Researcher: The target is a lipocalin from Ascaridoidea, possibly just one domain of it: MRMLLASIICLMMVLESSSPCKIMLTIISKTVNPFLFQAIVPAIRVKTAITEFVYKEQTRVTVVEGMKCHEKRWILKTWKKLGSQWVAAKERRMKLDGNGRLNITVFDNYVPILYSRMGIVCSFGPC

The starting binder is a nanobody, numbered sequentially along its chain: EVQLVESGGGLVQPGGSLRLSCAASGRTSSDYNLGWYRQAPGKGRELVAGIEWADGDTGYADSVKGRFTISRDNAKNTLYLQMNSLRPEDTAVYYCAFSRLVKVGGIYTSIYYWGQGTLVTVSS

Backbone model:
């Protein structure tokens, strides 16, 4: 009974209260191709700064912090370079939440891949 | 306004060394792709070395790995390129640069800011 009540209370807290999230995103280029990257977190109305990558192994770190980050799918976007302009390349959508670190790697096909994670729950998409 | 001034180029024998400097003003912390580029006669401009201003993370073209070192001095707002074991094929005009991302007519566009360049000639 106490374990069942604790499980119900925990489940209800997740359903009724805000669930804090703090996720350190590390974006890693594994391509010589230039690209832009942005993460969009609709549940908390956050868009990360759009960041430009131009050399292989380039990394950038950003932090997403808020409440109920998993309520809507995150959108991970890349753009590829055509001359001086950037055109949409790839999108990935998934639910992410938790407190921890997430490494996202971009290869020659511009697809953002969840390479590794710690303390992060991922569901409803390519995990 | 944005100003980039390169210095340190010159004539050097193969196997020699040079250190290039780039004094930058008007740059912001959101500017990207700080680095050194070079352009040999009759060729396109190519990235030689890049550096992340905040954490000092670096990347190099394969043709210069192990010979060139990029660094920065945040207090002086200055970018450096140490070039060792120079070869005749390193002969080029060297430019420092950064890019600023803007949105023009709904499309993201990179605007590159370049210095005037400094000539490096490697010959016996």
């Amino acid at each position: 009974m106490r374990m069942l009540l604790a499980s119900i209370i925990c489940l209800m807290m997740v359903l009724e209260s805000s669930s804090p999230c703090k996720i350190m995103l590390t974006i890693i280029s594994k391509t010589v191709n230039p690209f832009l990257f942005q993460a969009i977190v609709p549940a908390i109305r956050v868009k990360t700064a759009i960041t430009e990558f131009v050399y292989k192994e380039q990394t950038r770190v950003t932090v997403v912090e808020g409440m109920k980050c998993h309520e809507k799918r995150w959108i991970l976007k890349t753009w590829k370079k055509l001359g001086s302009q950037w055109v949409a390349a790839k999108e990935r959508r998934m639910k992410l939440d938790g407190n921890g670190r997430l490494n996202i790697t971009v290869f020659d096909n511009y697809v953002p891949i969840l390479y590794s994670r710690m303390g992060i729950v991922c569901s409803f998409g390519p995990c | 306004e944005v100003q980039l001034v390169e210095s340190g180029g010159g004539l050097v024998q193969p196997g020699g060394s040079l250190r290039l400097s780039c004094a930058a003003s008007g740059r912001t912390s959101s500017d990207y792709n700080l680095g050194w580029y070079r352009q040999a006669p009759g060729k396109g401009r190519e990235l030689v070395a890049g550096i992340e201003w905040a954490d000092g993370d670096t990347g190099y073209a394969d043709s210069v790995k192990g010979r060139f070192t990029i660094s920065r001095d945040n207090a002086k707002n200055t970018l450096y390129l140490q070039m060792n074991s120079l070869r005749p094929e390193d002969t080029a005009v060297y430019y420092c640069a950064f890019s600023r991302l803007v949105k023009v007519g709904g499309i993201y566009t990179s605007i590159y800011y370049w210095g005037q360049g400094t000539l490096v000639t490697v010959s016996s």

How does it sit?

Modeller: All structures and outcomes here are computed predictions, untested by experiment. In CDR3, binder L101 and Y108 lie against target L36 and I50, with Y108 also reaching W79 and W86. Binder N33, S99, S110 and Y112 hydrogen-bond to target E52. The binder's own E52 forms a salt bridge with target R60, and framework L47 rests on target Y55.

Researcher: Take I to H at position 107 with S to H at position 110. Binder I107 touches target Q85, while S110 hydrogen-bonds to target E52, W86 and the S84 backbone. What happens to binding?

Modeller: Decline, predicted to be steep. No reliable pose emerges. Histidine may be too bulky for serine's niche, though either substitution could be responsible.

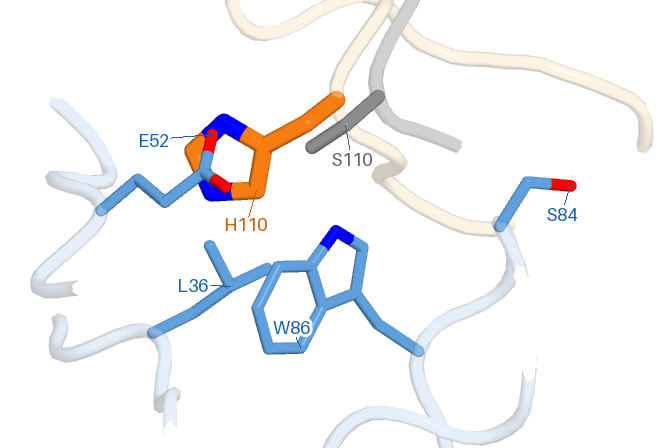
Histidine replacing binder S110, overlaid on the incumbent's pose near target E52, S84 and W86, with the old side chain gray, the new orange and target residues blue. Here and below, any dashes link polar atoms that lie close in one sampled model; some don't hold up in repeat predictions, and the text doesn't count them.

Researcher: Next, Y to E at position 32 and T to I at position 58. Binder Y32 hydrogen-bonds to target I50's backbone and lies against T51, E52 and R60; binder T58 grazes target Y55. What is the impact?

Modeller: Predicted binding strength decreases, and the pose becomes uncertain. Glutamate may suffer from losing the ring and bringing negative charge near target E52.

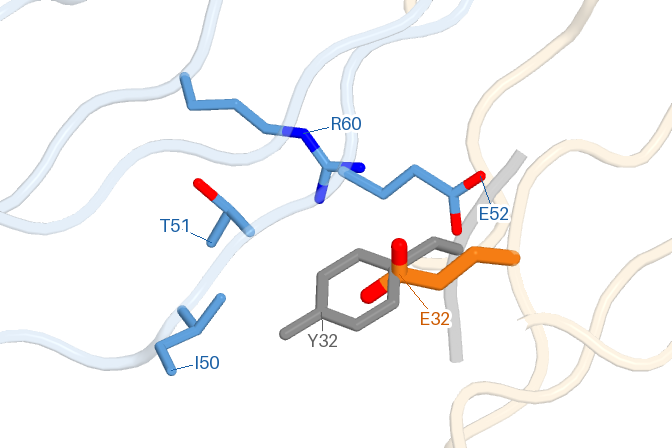
Glutamate replacing binder Y32, near target I50, T51, E52 and R60.

Researcher: Consider G to F at position 50 and Y to F at position 112. Binder G50 skims target Y55, and Y112 hydrogen-bonds to target E52. Is my colleague right that this mutant binds more poorly than the incumbent, the best design so far?

Modeller: Yes, much more poorly in the prediction, with no dependable placement. A ring may not fit where glycine sat, and F112 lacks the hydroxyl for that bond.

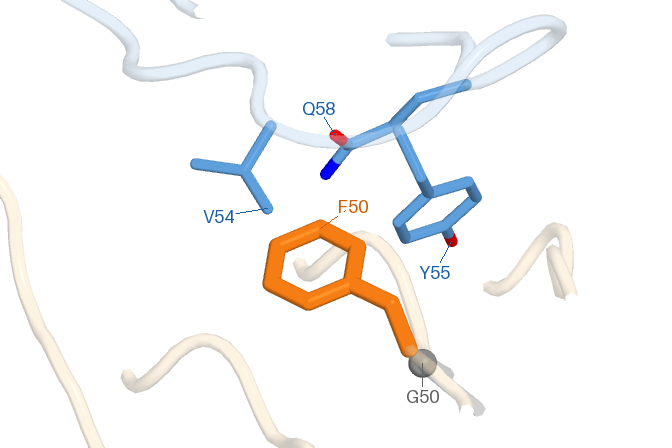
Phenylalanine replacing binder G50, overlaid on the incumbent's pose near target V54, Y55 and Q58.

Researcher: Does Y to V at position 108 with S to G at position 110 strengthen, weaken or preserve binding? Binder Y108 covers target L36, I50, W79 and W86, beside S110's hydrogen bonds.

Modeller: Weakens it greatly, by this estimate, leaving no trustworthy pose. Valine probably cannot span that hydrophobic patch, and glycine has no hydroxyl.

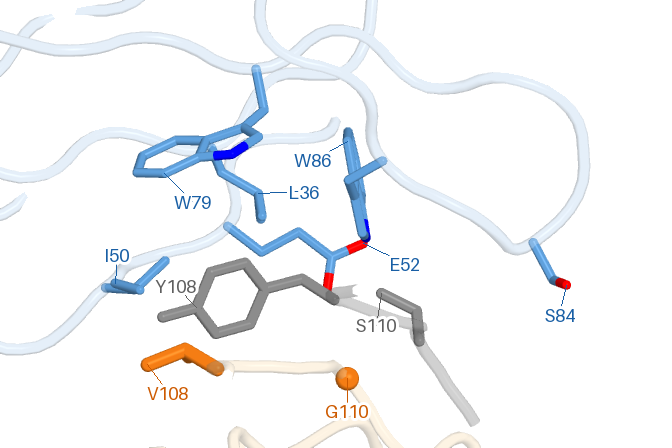
Valine and glycine replacing binder Y108 and S110, overlaid on the incumbent's pose near target L36, I50, E52 and W86.

Researcher: Is L to V at position 101 with S to Y at position 110 an improvement? Binder L101 meets target L36 and I50, and S110 bonds to target E52 and W86.

Modeller: No, it's a large predicted step backward, without a settled pose. Valine may fall short of the patch, while tyrosine's hydroxyl sits much farther out than serine's.

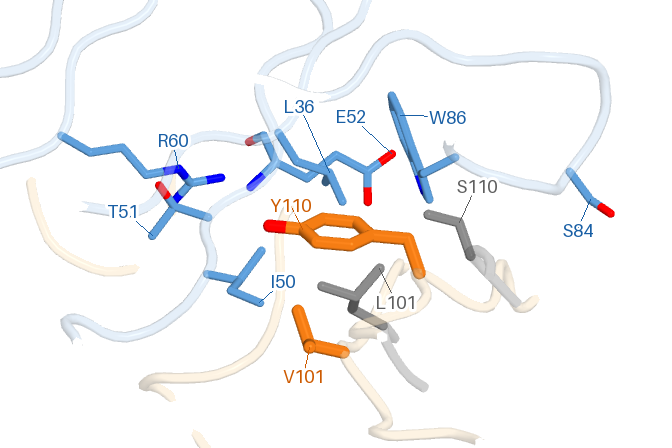
Valine and tyrosine replacing binder L101 and S110, overlaid on the incumbent's pose near target L36, I50, E52 and W86.

Researcher: Should I expect a boost from D to N at position 55 and D to S at position 57? Binder D55 has no steady contact; D57 makes a backbone hydrogen bond to target Y55.

Modeller: Yes, a boost is predicted, and this mutant becomes the incumbent. Binder N55 brushes target T59, and S57 brushes target Y55 and T59. Such light contacts explain little, but shedding two negative charges near target E57 may ease repulsion.

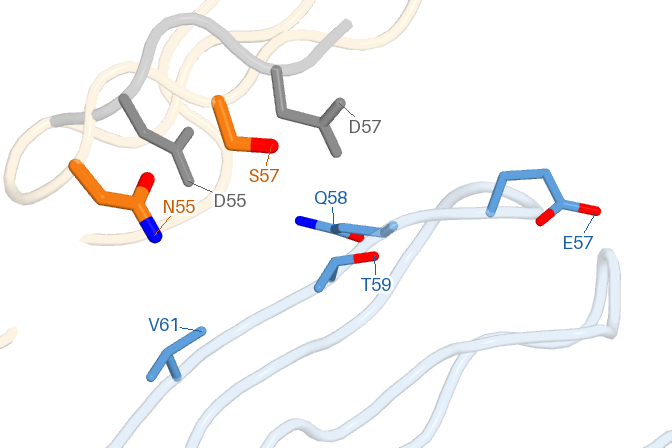
Asparagine and serine replacing binder D55 and D57, near target E57, Q58 and T59.

Researcher: Now T to N at position 109 and S to K at position 110, where both binder residues contact target S84. Your verdict?

Modeller: Decline, and a large one as modelled, with no convincing pose. Lysine could complement target E52 in charge, but may be too long for this spot.

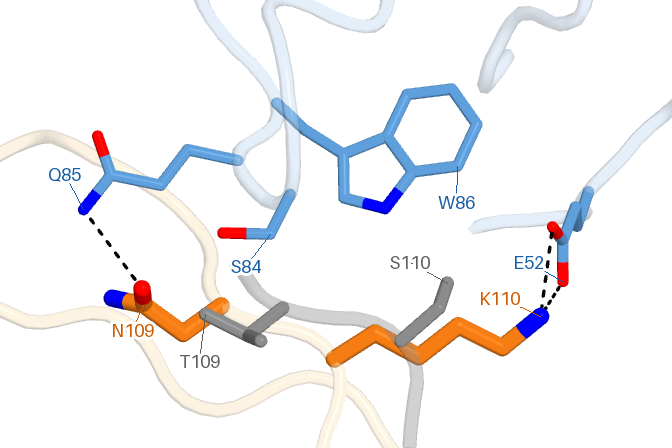
Asparagine and lysine replacing binder T109 and S110, near target E52, S84 and W86.

Researcher: What is the impact of E to P at position 52 with Y to H at position 108? Binder E52 now bonds to target Q58 as well as R60, and Y108 covers the hydrophobic patch.

Modeller: Computed binding strength falls sharply, and the placement is unreliable. Proline cannot form the salt bridge, and the smaller, more polar histidine probably suits the patch less well.

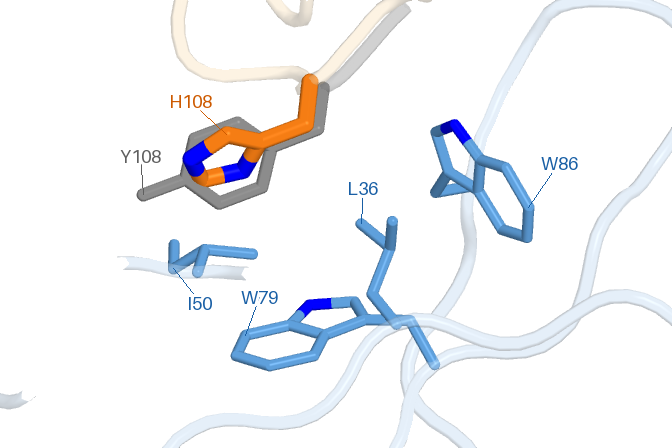
Histidine replacing binder Y108, overlaid on the incumbent's pose near target L36, I50, W79 and W86.

Researcher: My colleague expects poorer binding from Y to D at position 108 with T to V at position 109. These binder residues touch the target's hydrophobic patch and S84, respectively. Is that so?

Modeller: Yes, the prediction is far poorer, with no clear pose. Burying aspartate's charge among nonpolar side chains would probably be costly.

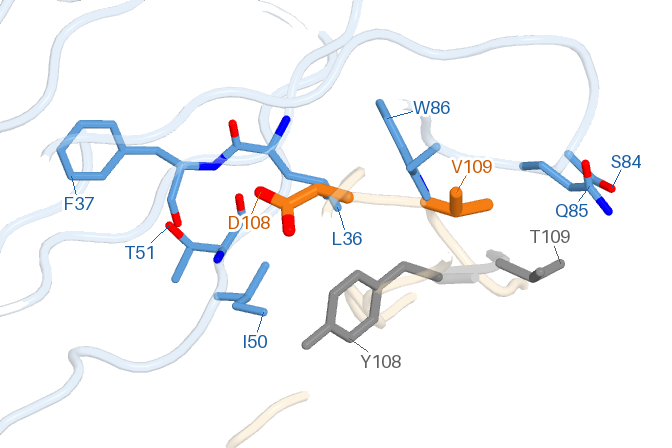
Aspartate and valine replacing binder Y108 and T109, overlaid on the incumbent's pose near target L36, I50, S84 and W86.

Researcher: What is your estimate for Y to A at position 32 with L to F at position 101? Both binder residues contact target I50, and Y32 also leans on target R60.

Modeller: Much weaker binding, by this estimate, and no credible pose. Alanine gives up the ring and hydroxyl, while phenylalanine may crowd leucine's space.

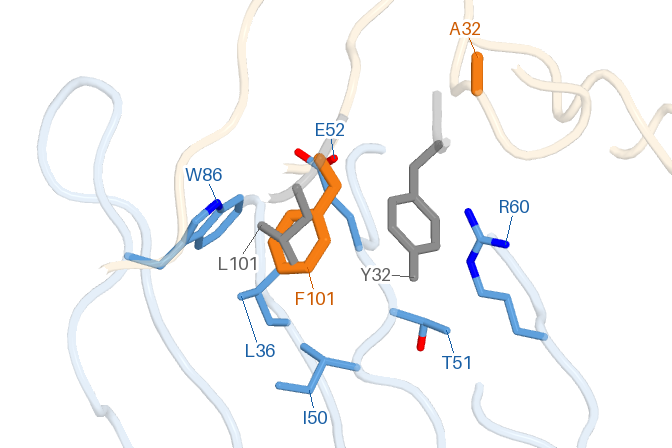
Alanine and phenylalanine replacing binder Y32 and L101, near target L36, I50 and R60.

Researcher: Does G to R at position 59 with S to G at position 110 improve on the incumbent? Binder G59 grazes target Y55, and S110 bonds to target E52 and W86.

Modeller: No, it's a major predicted setback, with the pose unresolved. Losing serine's hydroxyl again is a plausible cause, though arginine may also lack room.

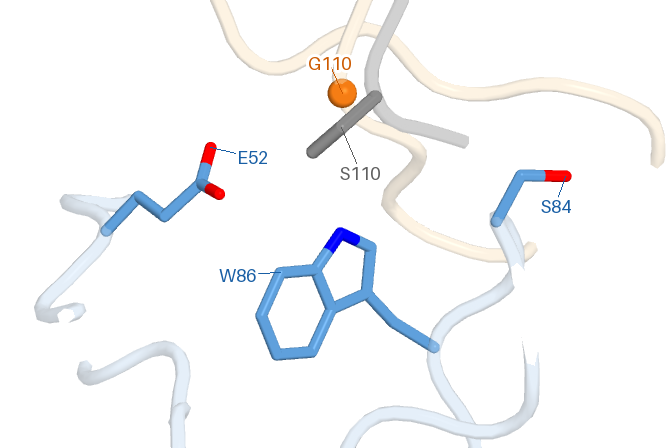
Glycine replacing binder S110, overlaid on the incumbent's pose near target E52, S84 and W86.

Researcher: Should R to G at position 100 with T to S at position 109 boost binding? Binder R100 has no lasting target contact, and T109 rests on target S84.

Modeller: No, expect a steep decline in modelled binding, with no firm pose. The contacts don't explain it; perhaps glycine loosens CDR3.

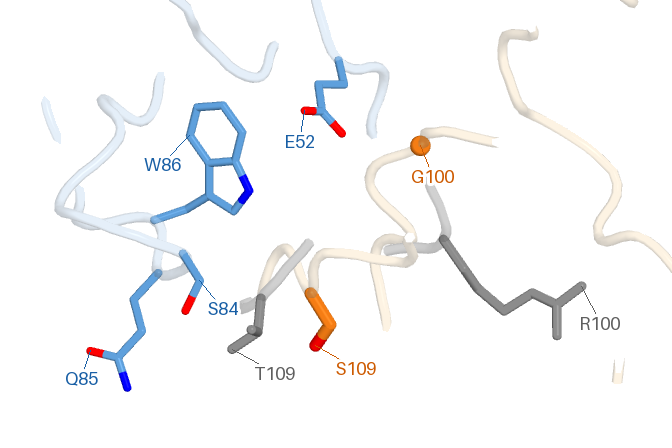
Glycine and serine replacing binder R100 and T109, overlaid on the incumbent's pose near target E52, S84 and Q85.

Researcher: Take T to Y at position 58 and T to Y at position 109. These binder threonines graze target Y55 and touch target S84, respectively. What change in binding?

Modeller: None to speak of is predicted, so the incumbent stays. Binder Y58 still only grazes target Y55, while Y109 touches target S84 and Q85. Binder N33 gains hydrogen bonds to target Q58 and R60, but binder S110 loses its backbone bond to target S84. The gains and loss may cancel.

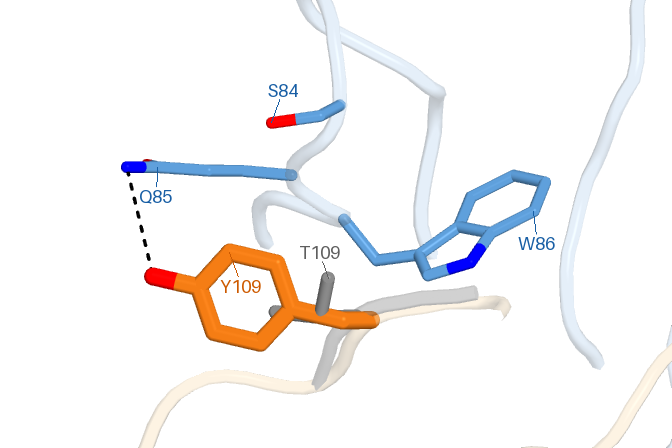
Tyrosine replacing binder T109, near target S84, Q85 and W86.

Researcher: What is the impact of G to P at position 50 with T to D at position 109? Binder G50 skims target Y55, and T109 lies against target S84.

Modeller: Predicted binding strength drops greatly, with no secure placement. Proline may distort the start of CDR2, or position 109 may tolerate charge poorly.

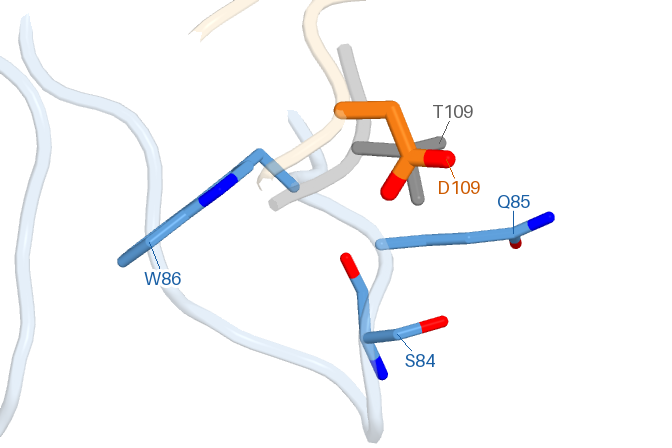
Aspartate replacing binder T109, overlaid on the incumbent's pose near target S84, Q85 and W86.

Researcher: Consider E to D at position 52 with A to V at position 54. Binder E52 engages target Q58 and R60, while A54 has no steady contact. Is my colleague right to expect poorer binding?

Modeller: No, it is predicted to bind far more strongly and becomes the incumbent. Binder D52 keeps the salt bridge to target R60 and adds a backbone hydrogen bond to target Y55; V54 has no steady contact. Binder Y32 and N33 trade earlier contacts with target E52 for hydrogen bonds to its backbone, and N33 also bonds to target Q58. The shorter acid may let the loops settle closer, though valine could contribute indirectly.

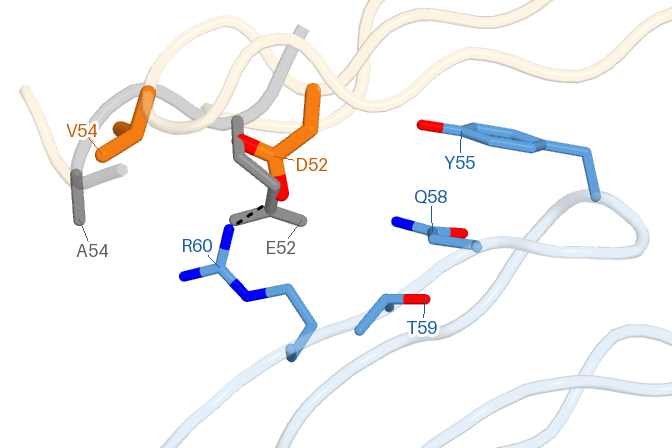
Aspartate and valine replacing binder E52 and A54, near target Y55, Q58 and R60.

Researcher: Does L to Y at position 101 with T to S at position 109 strengthen, weaken or preserve binding? Binder L101 touches target L36 and I50, and T109 touches target S84.

Modeller: Weakens it severely, by this estimate, and the pose is doubtful. Tyrosine may fit leucine's space badly, but S109 has now appeared in two poor mutants and could share the blame.

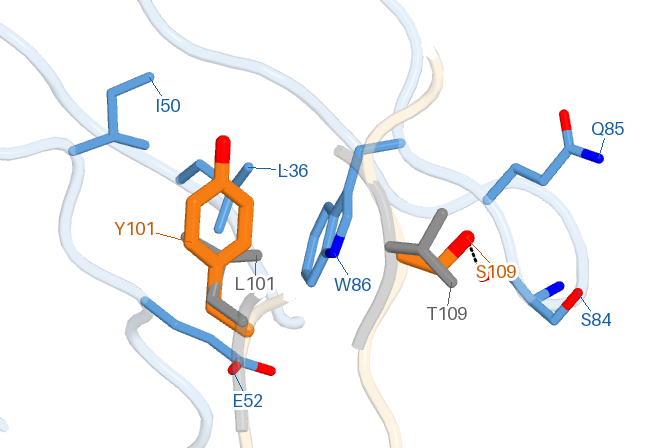
Tyrosine and serine replacing binder L101 and T109, near target L36, I50 and S84.

Researcher: Is D to E at position 52 with L to I at position 101 an improvement? Binder D52 bonds to target Y55 and R60, and L101 meets target L36 and I50.

Modeller: No, it's a big predicted step backward. Binder E52 keeps the salt bridge but swaps target Y55 for Q58, and binder Y32 loses its bond to target E52's backbone. Binder I101 adds contacts with target T51 and E52. With V54 retained, this hints that aspartate matters, although isoleucine's different branching could also hurt.

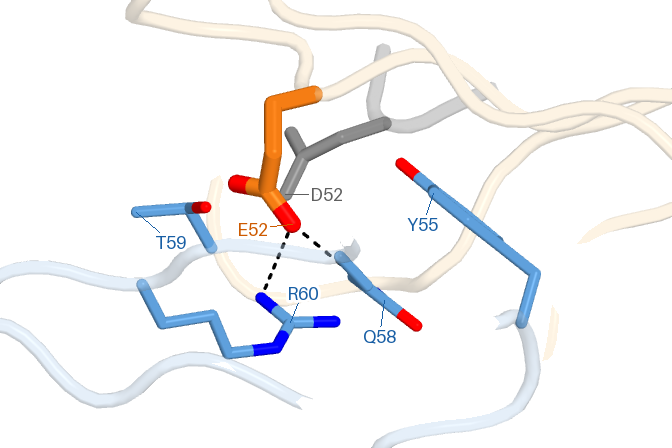
Glutamate replacing binder D52, near target Y55, Q58 and R60.

Researcher: Should I expect a boost from G to E at position 59 and S to A at position 99? Binder G59 brushes target Y55 and K56, and S99 hydrogen-bonds to target E52.

Modeller: No, expect a large decline in computed binding, with no reliable pose. Alanine cannot make serine's bond, and position 59 may have little room for a side chain.

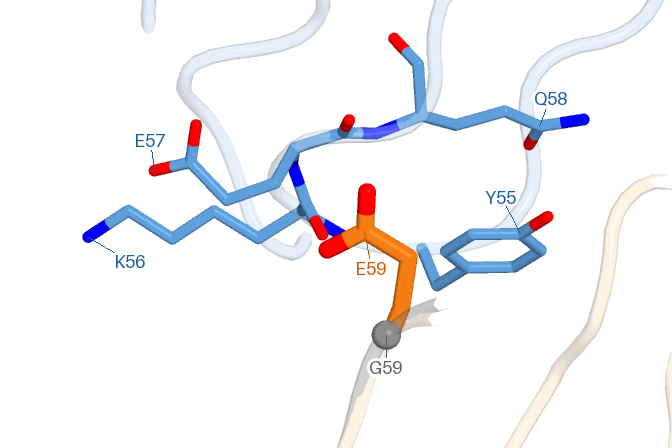
Glutamate replacing binder G59, overlaid on the incumbent's pose near target Y55, K56 and E57.

Researcher: Which design is best overall?

Modeller: The incumbent carrying D52, V54, N55 and S57, predicted to bind far better than the start: EVQLVESGGGLVQPGGSLRLSCAASGRTSSDYNLGWYRQAPGKGRELVAGIDWVNGSTGYADSVKGRFTISRDNAKNTLYLQMNSLRPEDTAVYYCAFSRLVKVGGIYTSIYYWGQGTLVTVSS

In its confidently modelled interface, binder N55 hydrogen-bonds to target T59's backbone, S57 makes a backbone bond to target Y55, and binder Y112 bonds to target K81.

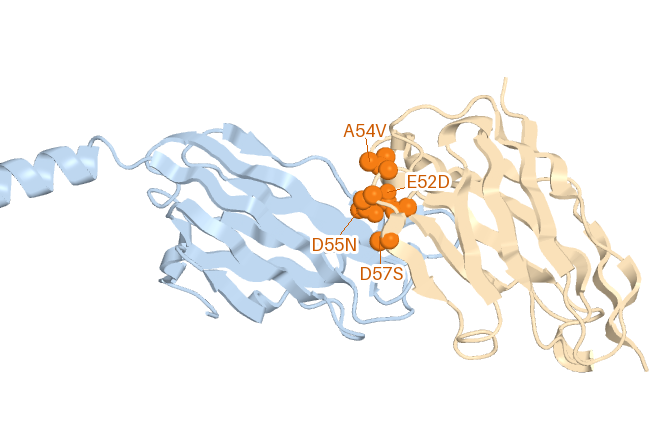
The final complex, target pale blue and binder pale orange, with side chains that differ from the start as orange spheres.

Researcher: What does this target want from a binder?

Modeller: Substitutions came in pairs, so individual roles are inferred. The predictions favor binder Y108's large ring and L101's aliphatic chain against the patch formed by target L36, I50, W79 and W86. They favor small hydroxyl side chains at binder positions 99 and 110 for target E52, with binder Y32 and N33 holding its backbone. In CDR2, they favor a short acid at position 52 for target R60, alongside V54 and neutral polar residues at 55 and 57.

They argue against shrinking or charging binder positions 32 and 108, and against replacing L101, S110 or the glycines at 50 and 59 near target Y55. Tyrosines at binder positions 58 and 109 are tolerated together, but bring no predicted gain.